Scientist: This site on a DUF1080 domain-containing protein mixes aromatic side chains on strands with loops rich in acidic residues. How does a 64-residue helical minibinder cover the greasy parts while satisfying the charges beside them?

The target sequence is: MIRSTLSPFVLALLILAGCASEEAPQAESEEAPTEAAMTAPSADNPLGNEEGALPPGWEWRFDRGSDFTIGASDTLDTWFVTMTPGWHLTTRPAGIFYHPASVGQGDFTASATIHLFDPGERNEGYGIILGGSDLQGDGQEYLYFLLRRSGEFLVKLRSGSETDELIGWTEHPAVVAWTEEAESTITNSLSVTVGGEIISFMVNDEEVATLEKADLPTDGVVGLRMNHGINVHVSDLAVTPAA

The starting binder is: MLLKKLKKLRKKANRKEQAIFFYIIRQSKRNGLNEKELKKYAKKTFKKFENFFSDDMKKLIKEL

Predicted starting complex, target first:
């Protein structure tokens, strides 16, 4: 391996190192080191020192204000913890969750692998955001790409307090849906590629939609959006600049 | 085997408990744990997250 070095992907916090500043594209989310690792918790220390803790440097915003609680405690409205590789997130309220240094600019791909746990009868969206700006302010803006248990996807734009459905909930065979044969989770890999004047939306390596970029916000924060009652594990959240 | 029992308990678990079972099962697969290693790993993990499990689930875990 070539390997196993997935944990350093979180350390692509190179973005943290100033991408919120004026630094043009450098967030090299990448691949790779080593053993990958090797780094994963071992049979003898499966949780590591940082497992089970609130992910450092992450921020969040709930759609309905700040009265909701979040942390690494089971008694909170949202449980959000590092669980290598990646994070586990269980939330009652809908919101966005992001690291401010995770930024895409110009041409890039935003991607994540998301494991949805048994949603019961709930058909709530989960997925990624891109182009995030002013995320803690009244003028927040982001583009988002969601899936839900029924095997549908959605593309939507947040502009302050308003949203605009760019592509409404649409069934697509590439989206793995929840079925009674699911053992305990379903898995979907999502990506959004900004290339030139086209934004491409992919699920499990199949393009499910395209939009013209036009004036849509694509430069900015890449992160997560979870609607009400979502229970997911997220891995491989990445911003990959175009070559 | 223990992996099958863990998967069965996960289906009975609440949302936060499910995450811990998922983590155990996933790490078992990633690291190729045999039955002995999985038992040791699961025991350590259940103890670390003890405060997240309901009393009913704790009883079921003890039967593993």
């Amino acid at each position: 391996m070539i390997r196993s070095t997935l944990s350093p992907f979180v350390l692509a916090l190179l973005i943290l190192a100033g991408c919120a500043s004026e630094e043009a594209p450098q967030a090299e989310s990448e691949e790779a080191p080593t053993e990958a690792a090797m780094t994963a918790p071992s049979a003898d220390n499966p949780l590591g020192n940082e497992e089970g803790a609130l992910p450092p440097g992450w921020e969040w915003r709930f759609d309905r204000g700040s009265d909701f609680t979040i942390g690494a405690s089971d008694t909170l409205d949202t449980w959000f913890v590092t669980m290598t590789p990646g994070w586990h997130l269980t939330t009652r309220p809908a919101g966005i969750f992001y690291h401010p240094a995770s930024v895409g600019q110009g041409d890039f791909t935003a991607s994540a692998t998301i494991h949805l746990f048994d949603p019961g009868e709930r058909n709530e969206g989960y997925g990624i955001i891109l182009g995030g700006s002013d995320l803690q302010g009244d003028g927040q803006e982001y583009l988002y790409f969601l899936l839900r248990r029924s095997g549908e996807f959605l593309v939507k734009l947040r502009s302050g307090s308003e949203t605009d459905e760019l592509i409404g909930w649409t069934e697509h065979p590439a989206v793995v849906a929840w079925t009674e044969e699911a053992e305990s989770t379903i898995t979907n890999s999502l990506s959004v590629t900004v290339g030139g004047e086209i934004i491409s939306f992919m699920v499990n390596d199949e393009e499910v939609a395209t939009l013209e970029k036009a004036d849509l916000p694509t430069d900015g924060v890449v992160g997560l959006r979870m609607n009400h009652g979502i229970n997911v594990h997220v891995s491989d959240l990445a911003v990959t600049p175009a070559a | 085997m223990l992996l099958k029992k863990l998967k069965k308990l996960r289906k009975k678990a609440n949302r936060k408990e499910q995450a811990i079972f998922f983590y155990i099962i996933r790490q078992s697969k990633r690291n190729g744990l045999n039955e002995k290693e999985l038992k040791k790993y699961a025991k350590k993990t259940f103890k670390k997250f003890e405060n997240f499990f309901s009393d009913d689930m704790k009883k079921l875990i003890k039967e593993l």

Colleague: Mainly through its second helix, with help from the first and third. All structures and outcomes here are computed, and none rests on a binding measurement. Each step is compared with the parent sequence, the best design so far.

Scientist: Take Arg15Lys + Ala19Gly. The binder's Arg15 hydrogen-bonds to the target's Gly229 and Asn231, near the like-charged Arg122, while Ala19 rests on target Trp79 and His88. Which binds more tightly, variant or parent?

Colleague: The parent, by prediction. The variant finds no reliable placement. Glycine removes a packing methyl and loosens helices, which may matter, but the mutations aren't separated.

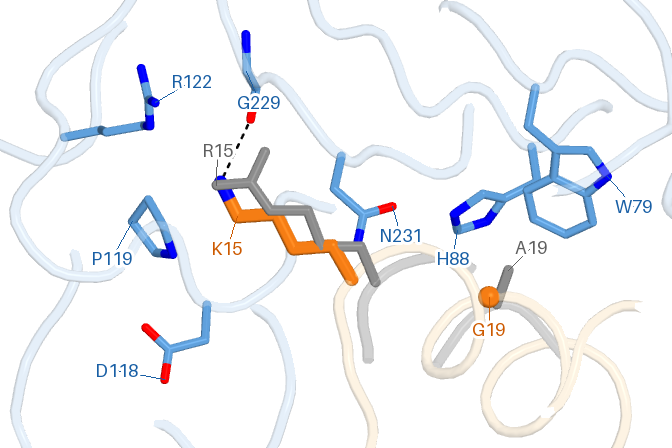
Arg15Lys + Ala19Gly near target Trp79, His88, Arg122 and Asn231, with old side chains gray, new ones orange and target residues blue. The close-ups each come from a single predicted structure, whose polar contacts are dashed; only those that persist from model to model count as bonds in the text.

Scientist: Is Gln18Arg + Ala19Gly + Arg26Lys favourable? Besides changing Ala19, it replaces Gln18, against target Phe117, and Arg26, which touches target Pro85 and hydrogen-bonds to His233.

Colleague: It is predicted to be unfavourable, with no clear binding mode. Glycine is again a suspect, though either partner mutation could contribute.

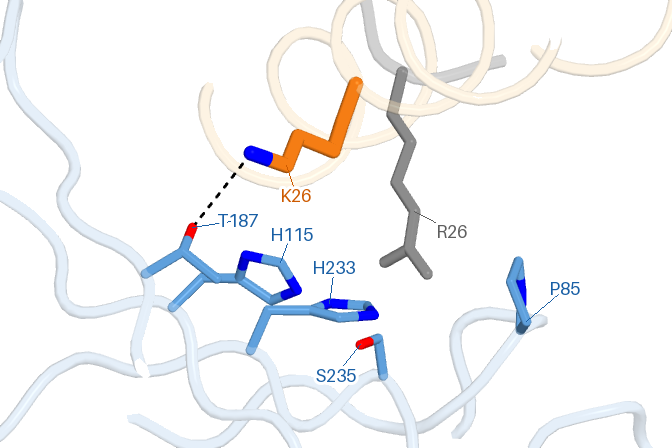
Arg26Lys with target Pro85, His115, His233 and Ser235.

Scientist: Leu60, in the binder's fourth helix, has no lasting target contact. Would Leu60Glu make a stronger or weaker binder?

Colleague: Neither; the predictions are comparable, so the parent stays. Glu60 is also off the interface. Binder Lys48 gains packing on target Glu51, while Arg15 loses its backbone bond to target Asn231 and Phe52 leaves target Asp74, shifts that perhaps balance.

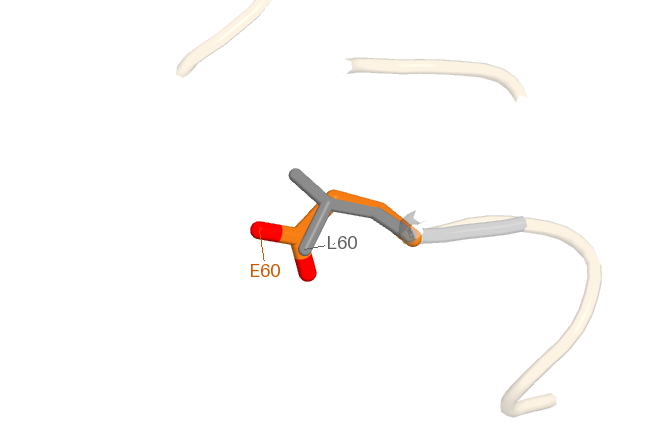
Leu60Glu, with the old binder laid onto the new pose and no target residue close enough to draw.

Scientist: Binder Phe22 lies against the target's His115, Phe117 and His233. Does Phe22Leu hold the target more firmly?

Colleague: Less firmly, in the prediction, and its position becomes uncertain. Leucine is hydrophobic too, so I infer that this aromatic patch needs the shape of a flat ring.

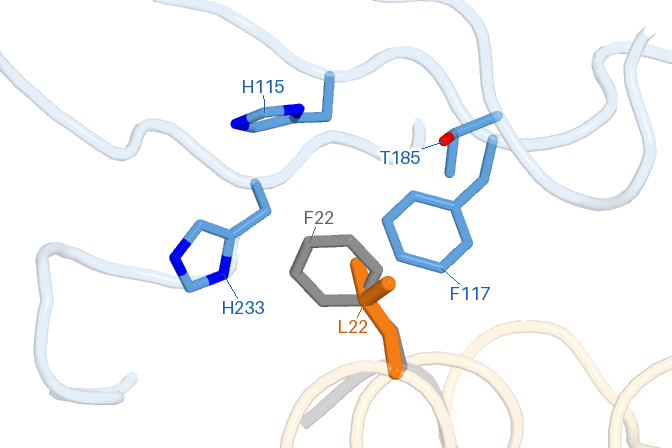
Phe22Leu with target His115, Phe117, Thr185 and His233.

Scientist: How does Gln18Ser + Arg30Trp affect recognition? Gln18 touches target Phe117, and Arg30 lies on target Pro85.

Colleague: Predicted recognition suffers, and no trustworthy complex emerges. Serine may be too short to reach, or tryptophan too bulky and uncharged beside acidic loops.

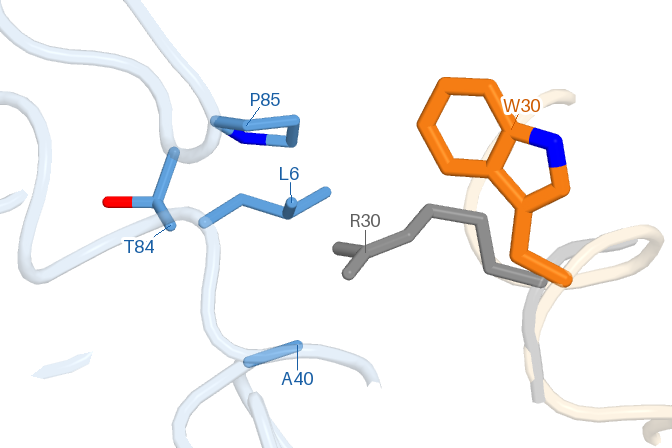
Arg30Trp, laid onto the earlier pose, with target Thr84 and Pro85.

Scientist: What's Phe22Leu + Arg30Lys + Tyr41Asn likely to do to binding? It alters the contacts with the target's aromatic patch and Pro85, plus a third-helix tyrosine with no steady target partner.

Colleague: Likely diminish it, with no dependable docking. Phe22Leu is unfavourable alone, so this says little about the other two.

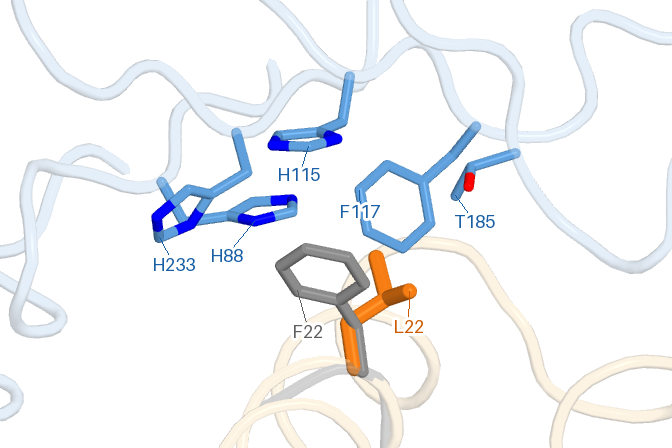
Phe22Leu, laid onto the earlier pose, with target His115, Phe117 and His233.

Scientist: Ala19Met lengthens the side chain facing target Trp79 and His88. Which binds more tightly, this variant or the parent?

Colleague: The parent is expected to. The variant has no convincing fit, suggesting that the helix lies too close to those rings to accommodate methionine.

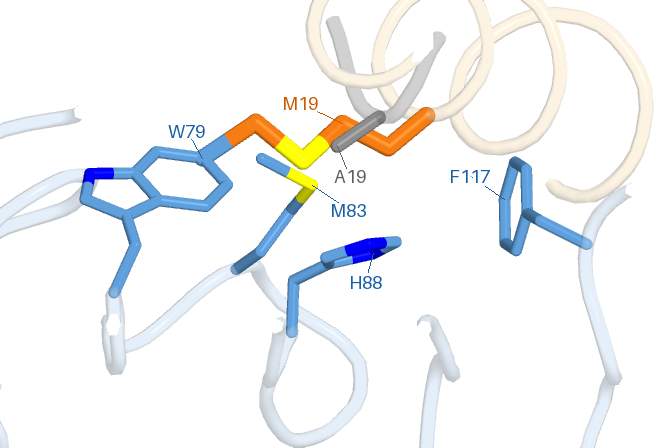
Ala19Met with target Trp79, Met83, His88 and Phe117.

Scientist: Is Asn31Arg + Lys44Arg + Lys48Ile favourable? Binder Asn31 and Lys44 make no regular target contact, and Lys48 only grazes target Glu51.

Colleague: No, it is computed to be unfavourable, and the arrangement is unresolved. Losing a positive charge near an acidic loop could hurt, but such sparse contacts don't explain the result.

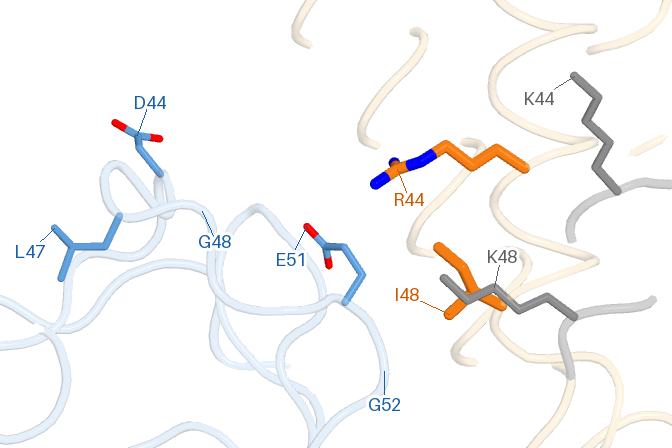
Lys48Ile and Lys44Arg with target Asp44, Glu51 and Gly52.

Scientist: Would Phe22Leu + Gln27Leu + Arg30Val be stronger or weaker? Phe22 covers the aromatic patch, Gln27 hydrogen-bonds to the backbone of target Thr84, and Arg30 touches target Pro85.

Colleague: Weaker by prediction, without a settled pose. Leucine's side chain cannot make Gln27's hydrogen bond, though the missing ring at 22 could suffice.

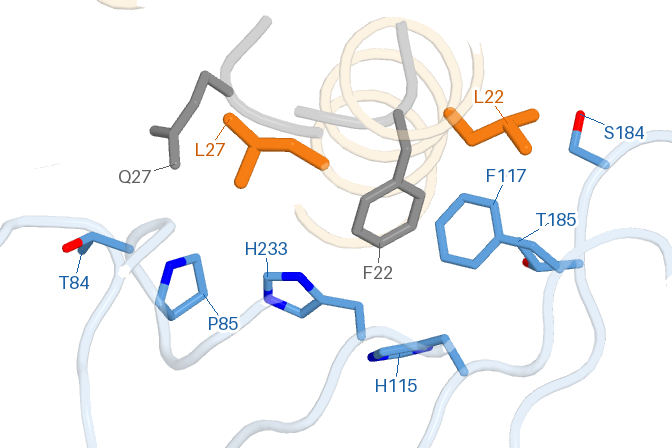
Phe22Leu and Gln27Leu with target Thr84, Pro85, Phe117 and His233.

Scientist: Does Arg15Lys + Gln27Arg + Asn31Tyr hold the target more firmly? Arg15 bonds to target Gly229 and Asn231, Gln27 to target Thr84, and Asn31 has no steady partner.

Colleague: Far more firmly, the predictions say, and this becomes the parent sequence. Arg27 keeps the Thr84 backbone bond, forms a salt bridge with target Glu51 and packs on Pro85. Tyr31 hydrogen-bonds to target Asp44 and lies against it, Thr84 and Pro85. Lys15 merely brushes target Asn231.

Elsewhere, binder Arg30 and Lys48 gain salt bridges to target Asp236 and Glu50 respectively, and Tyr23 meets target Thr84, while Arg26 loses its bond to target His233. Better pairing with the acidic loops plausibly drives the gain, though no mutation earns the credit alone.

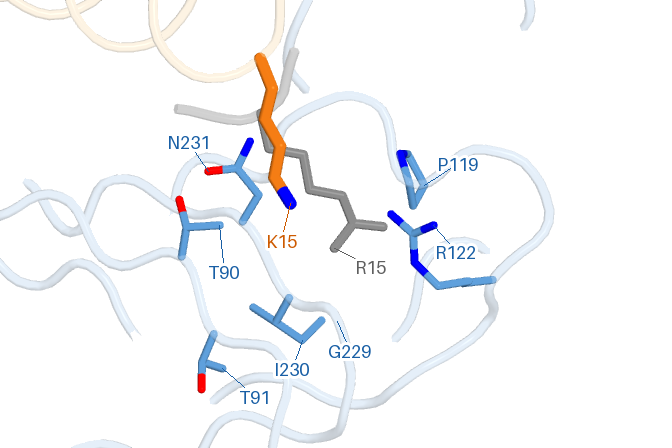
Arg15Lys with target Arg122, Gly229 and Asn231.

Scientist: From that parent, how does Ala19Met + Phe22Asn affect recognition? Ala19 sits on target Trp79 and His88, and Phe22's patch now includes target Thr185.

Colleague: Predicted recognition suffers greatly, leaving no credible pose. Methionine probably crowds one spot while the small, polar asparagine underfills the other.

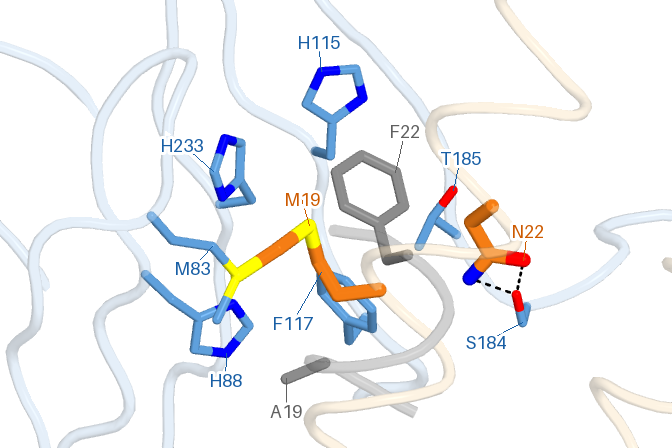
Ala19Met + Phe22Asn with target His88, His115, Phe117 and His233.

Scientist: What's Phe22Trp + Tyr23Phe + Phe52Lys likely to do? Phe22 covers its patch, Tyr23 hydrogen-bonds to target Glu51 and touches Met83 and Thr84, and Phe52 rests on target Trp79.

Colleague: Likely diminish binding sharply; the variant cannot be placed with confidence. Tryptophan may be oversized, and lysine gives up ring packing on Trp79, but their effects are entangled.

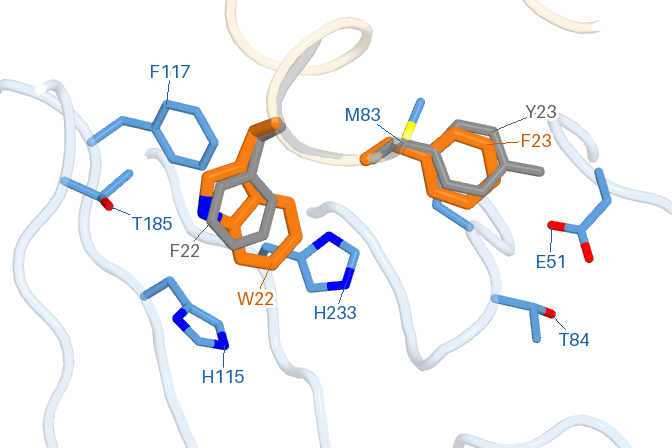
Phe22Trp and Tyr23Phe, laid onto the earlier pose, with target Glu51, Met83, Phe117 and His233.

Scientist: Consider Arg26His + Phe52Tyr. Arg26 touches target Pro85 and now hydrogen-bonds to Ser235, while Phe52 lies on target Trp79. Does the variant or the parent bind more tightly?

Colleague: The variant is predicted to, and it becomes the parent. His26 packs against target Pro85 and Ser235. Tyr52 keeps the Trp79 contact and adds a hydrogen bond to the backbone of target Ala72. A compact ring may suit position 26, and the hydroxyl may anchor 52; either could be responsible.

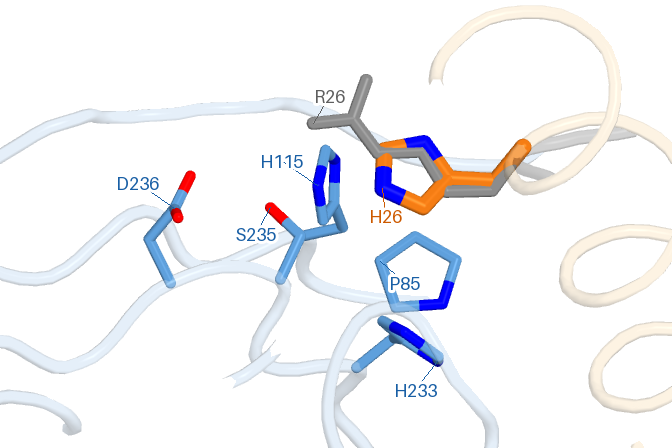
Arg26His with target Pro85, His233 and Ser235.

Scientist: Is Phe22Gln + His26Ser + Lys48Asp favourable? Phe22 and His26 pack as described, and Lys48 pairs with target Glu50 and bonds to Glu51's backbone.

Colleague: Strongly unfavourable in the prediction, with no well-defined complex. Two rings disappear and a negative charge is placed by the target's glutamates, all plausible costs.

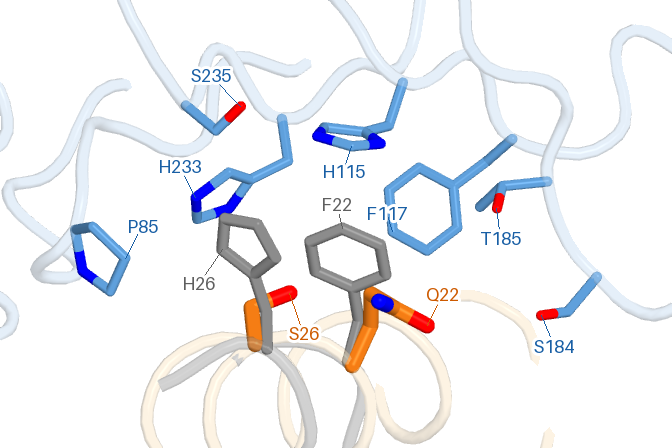
Phe22Gln and His26Ser, laid onto the earlier pose, with target Pro85, Phe117, His233 and Ser235.

Scientist: Binder Tyr41 has no persistent target contact. Would Tyr41Phe be stronger or weaker?

Colleague: Stronger, as computed, so it carries forward. Phe41 has no steady contact either, and the interface doesn't explain the gain. Packing within the binder might.

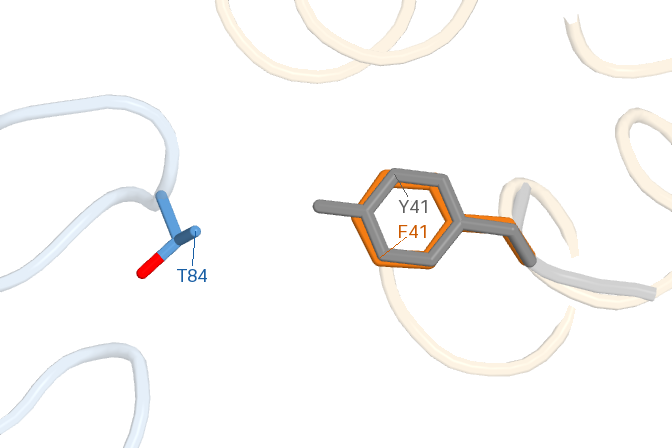
Tyr41Phe with target Thr84.

Scientist: Does Phe22Leu + Tyr23Arg hold the target more firmly? Phe22 covers the aromatic patch, and Tyr23 bonds to target Glu51 while lying on Met83 and Thr84.

Colleague: Far less firmly, by prediction, and no reliable orientation appears. Arginine could in principle pair with Glu51, but it evidently doesn't make up for Phe22Leu and may add its own cost.

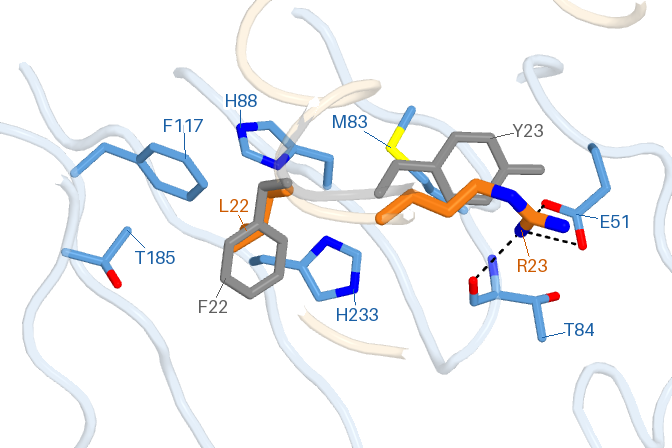
Phe22Leu + Tyr23Arg with target Glu51, Met83, Phe117 and His233.

Scientist: How does Tyr23Met + Tyr31His affect recognition? These tyrosines hydrogen-bond to target Glu51 and Asp44 respectively, and between them cover target Met83, Thr84 and Pro85.

Colleague: Modelled recognition suffers badly. Met23 touches target Glu51 and Met83, and Ala19 gains contact with Met83, but His31 only skims target Asp44. Both hydrogen bonds go, along with these positions' packing on Thr84 and Pro85, probably leaving that loop poorly gripped.

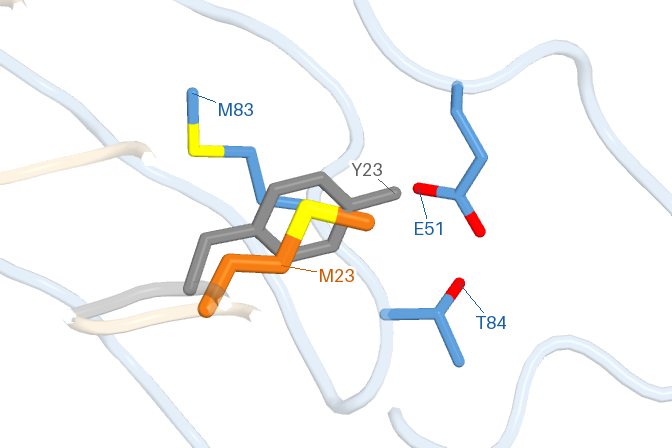
Tyr23Met with target Glu51, Met83 and Thr84.

Scientist: What's Tyr23Phe alone likely to do? It removes the hydroxyl bonded to target Glu51 from the ring lying on Met83 and Thr84.

Colleague: Likely nothing, so the parent stays. Phe23 packs on target Glu51, Met83 and Thr84, and binder Lys16 gains contact with target Trp79. The hydroxyl seems dispensable when the ring remains.

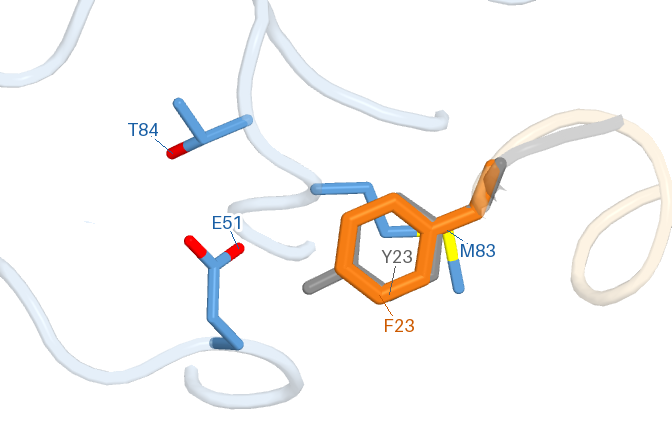
Tyr23Phe with target Glu51, Met83 and Thr84.

Scientist: Which design comes out best overall?

Colleague: The one carrying Arg15Lys + Arg26His + Gln27Arg + Asn31Tyr + Tyr41Phe + Phe52Tyr. It is predicted to bind far better than the start, with a confidently modelled interface.

Its sequence is: MLLKKLKKLRKKANKKEQAIFFYIIHRSKRYGLNEKELKKFAKKTFKKFENYFSDDMKKLIKEL

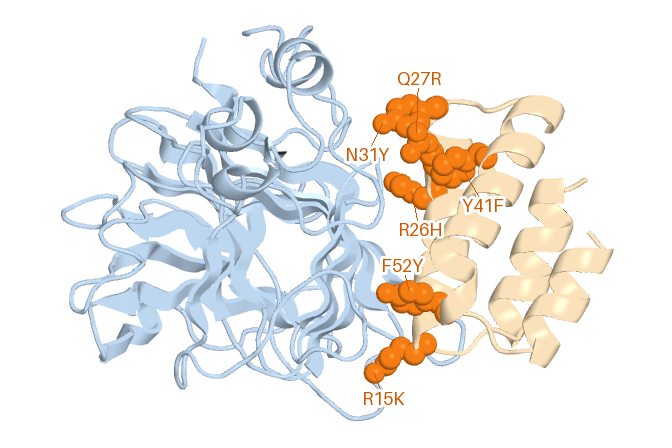
The whole final complex, with the target pale blue, the binder pale orange and side chains that differ from the start as orange spheres.

Scientist: So what does this target want from a binder?

Colleague: The predictions favor a closely fitted second helix, with a small alanine at 19 against target Trp79 and His88 and phenylalanine at 22 on target His115, Phe117, Thr185 and His233. Tyrosine or phenylalanine serves at 23. His26 and Tyr31 pack around target Pro85, and Tyr52 meets target Trp79 and Ala72, though those three arrive only in combinations. Phenylalanine is preferred at 41, away from steady contact.

Around that core they favor positive charges facing the target's acids: binder Lys16 with Asp74, Arg27 with Glu51, Arg30 with Asp44 and Asp236, and Lys48 with Glu50. They argue most directly against methionine at 19 and leucine at 22. On evidence from combined mutations, they also discourage glycine at 19, other replacements at 22, giving up the tyrosines at 23 and 31 together, and removing the positive charge at 48.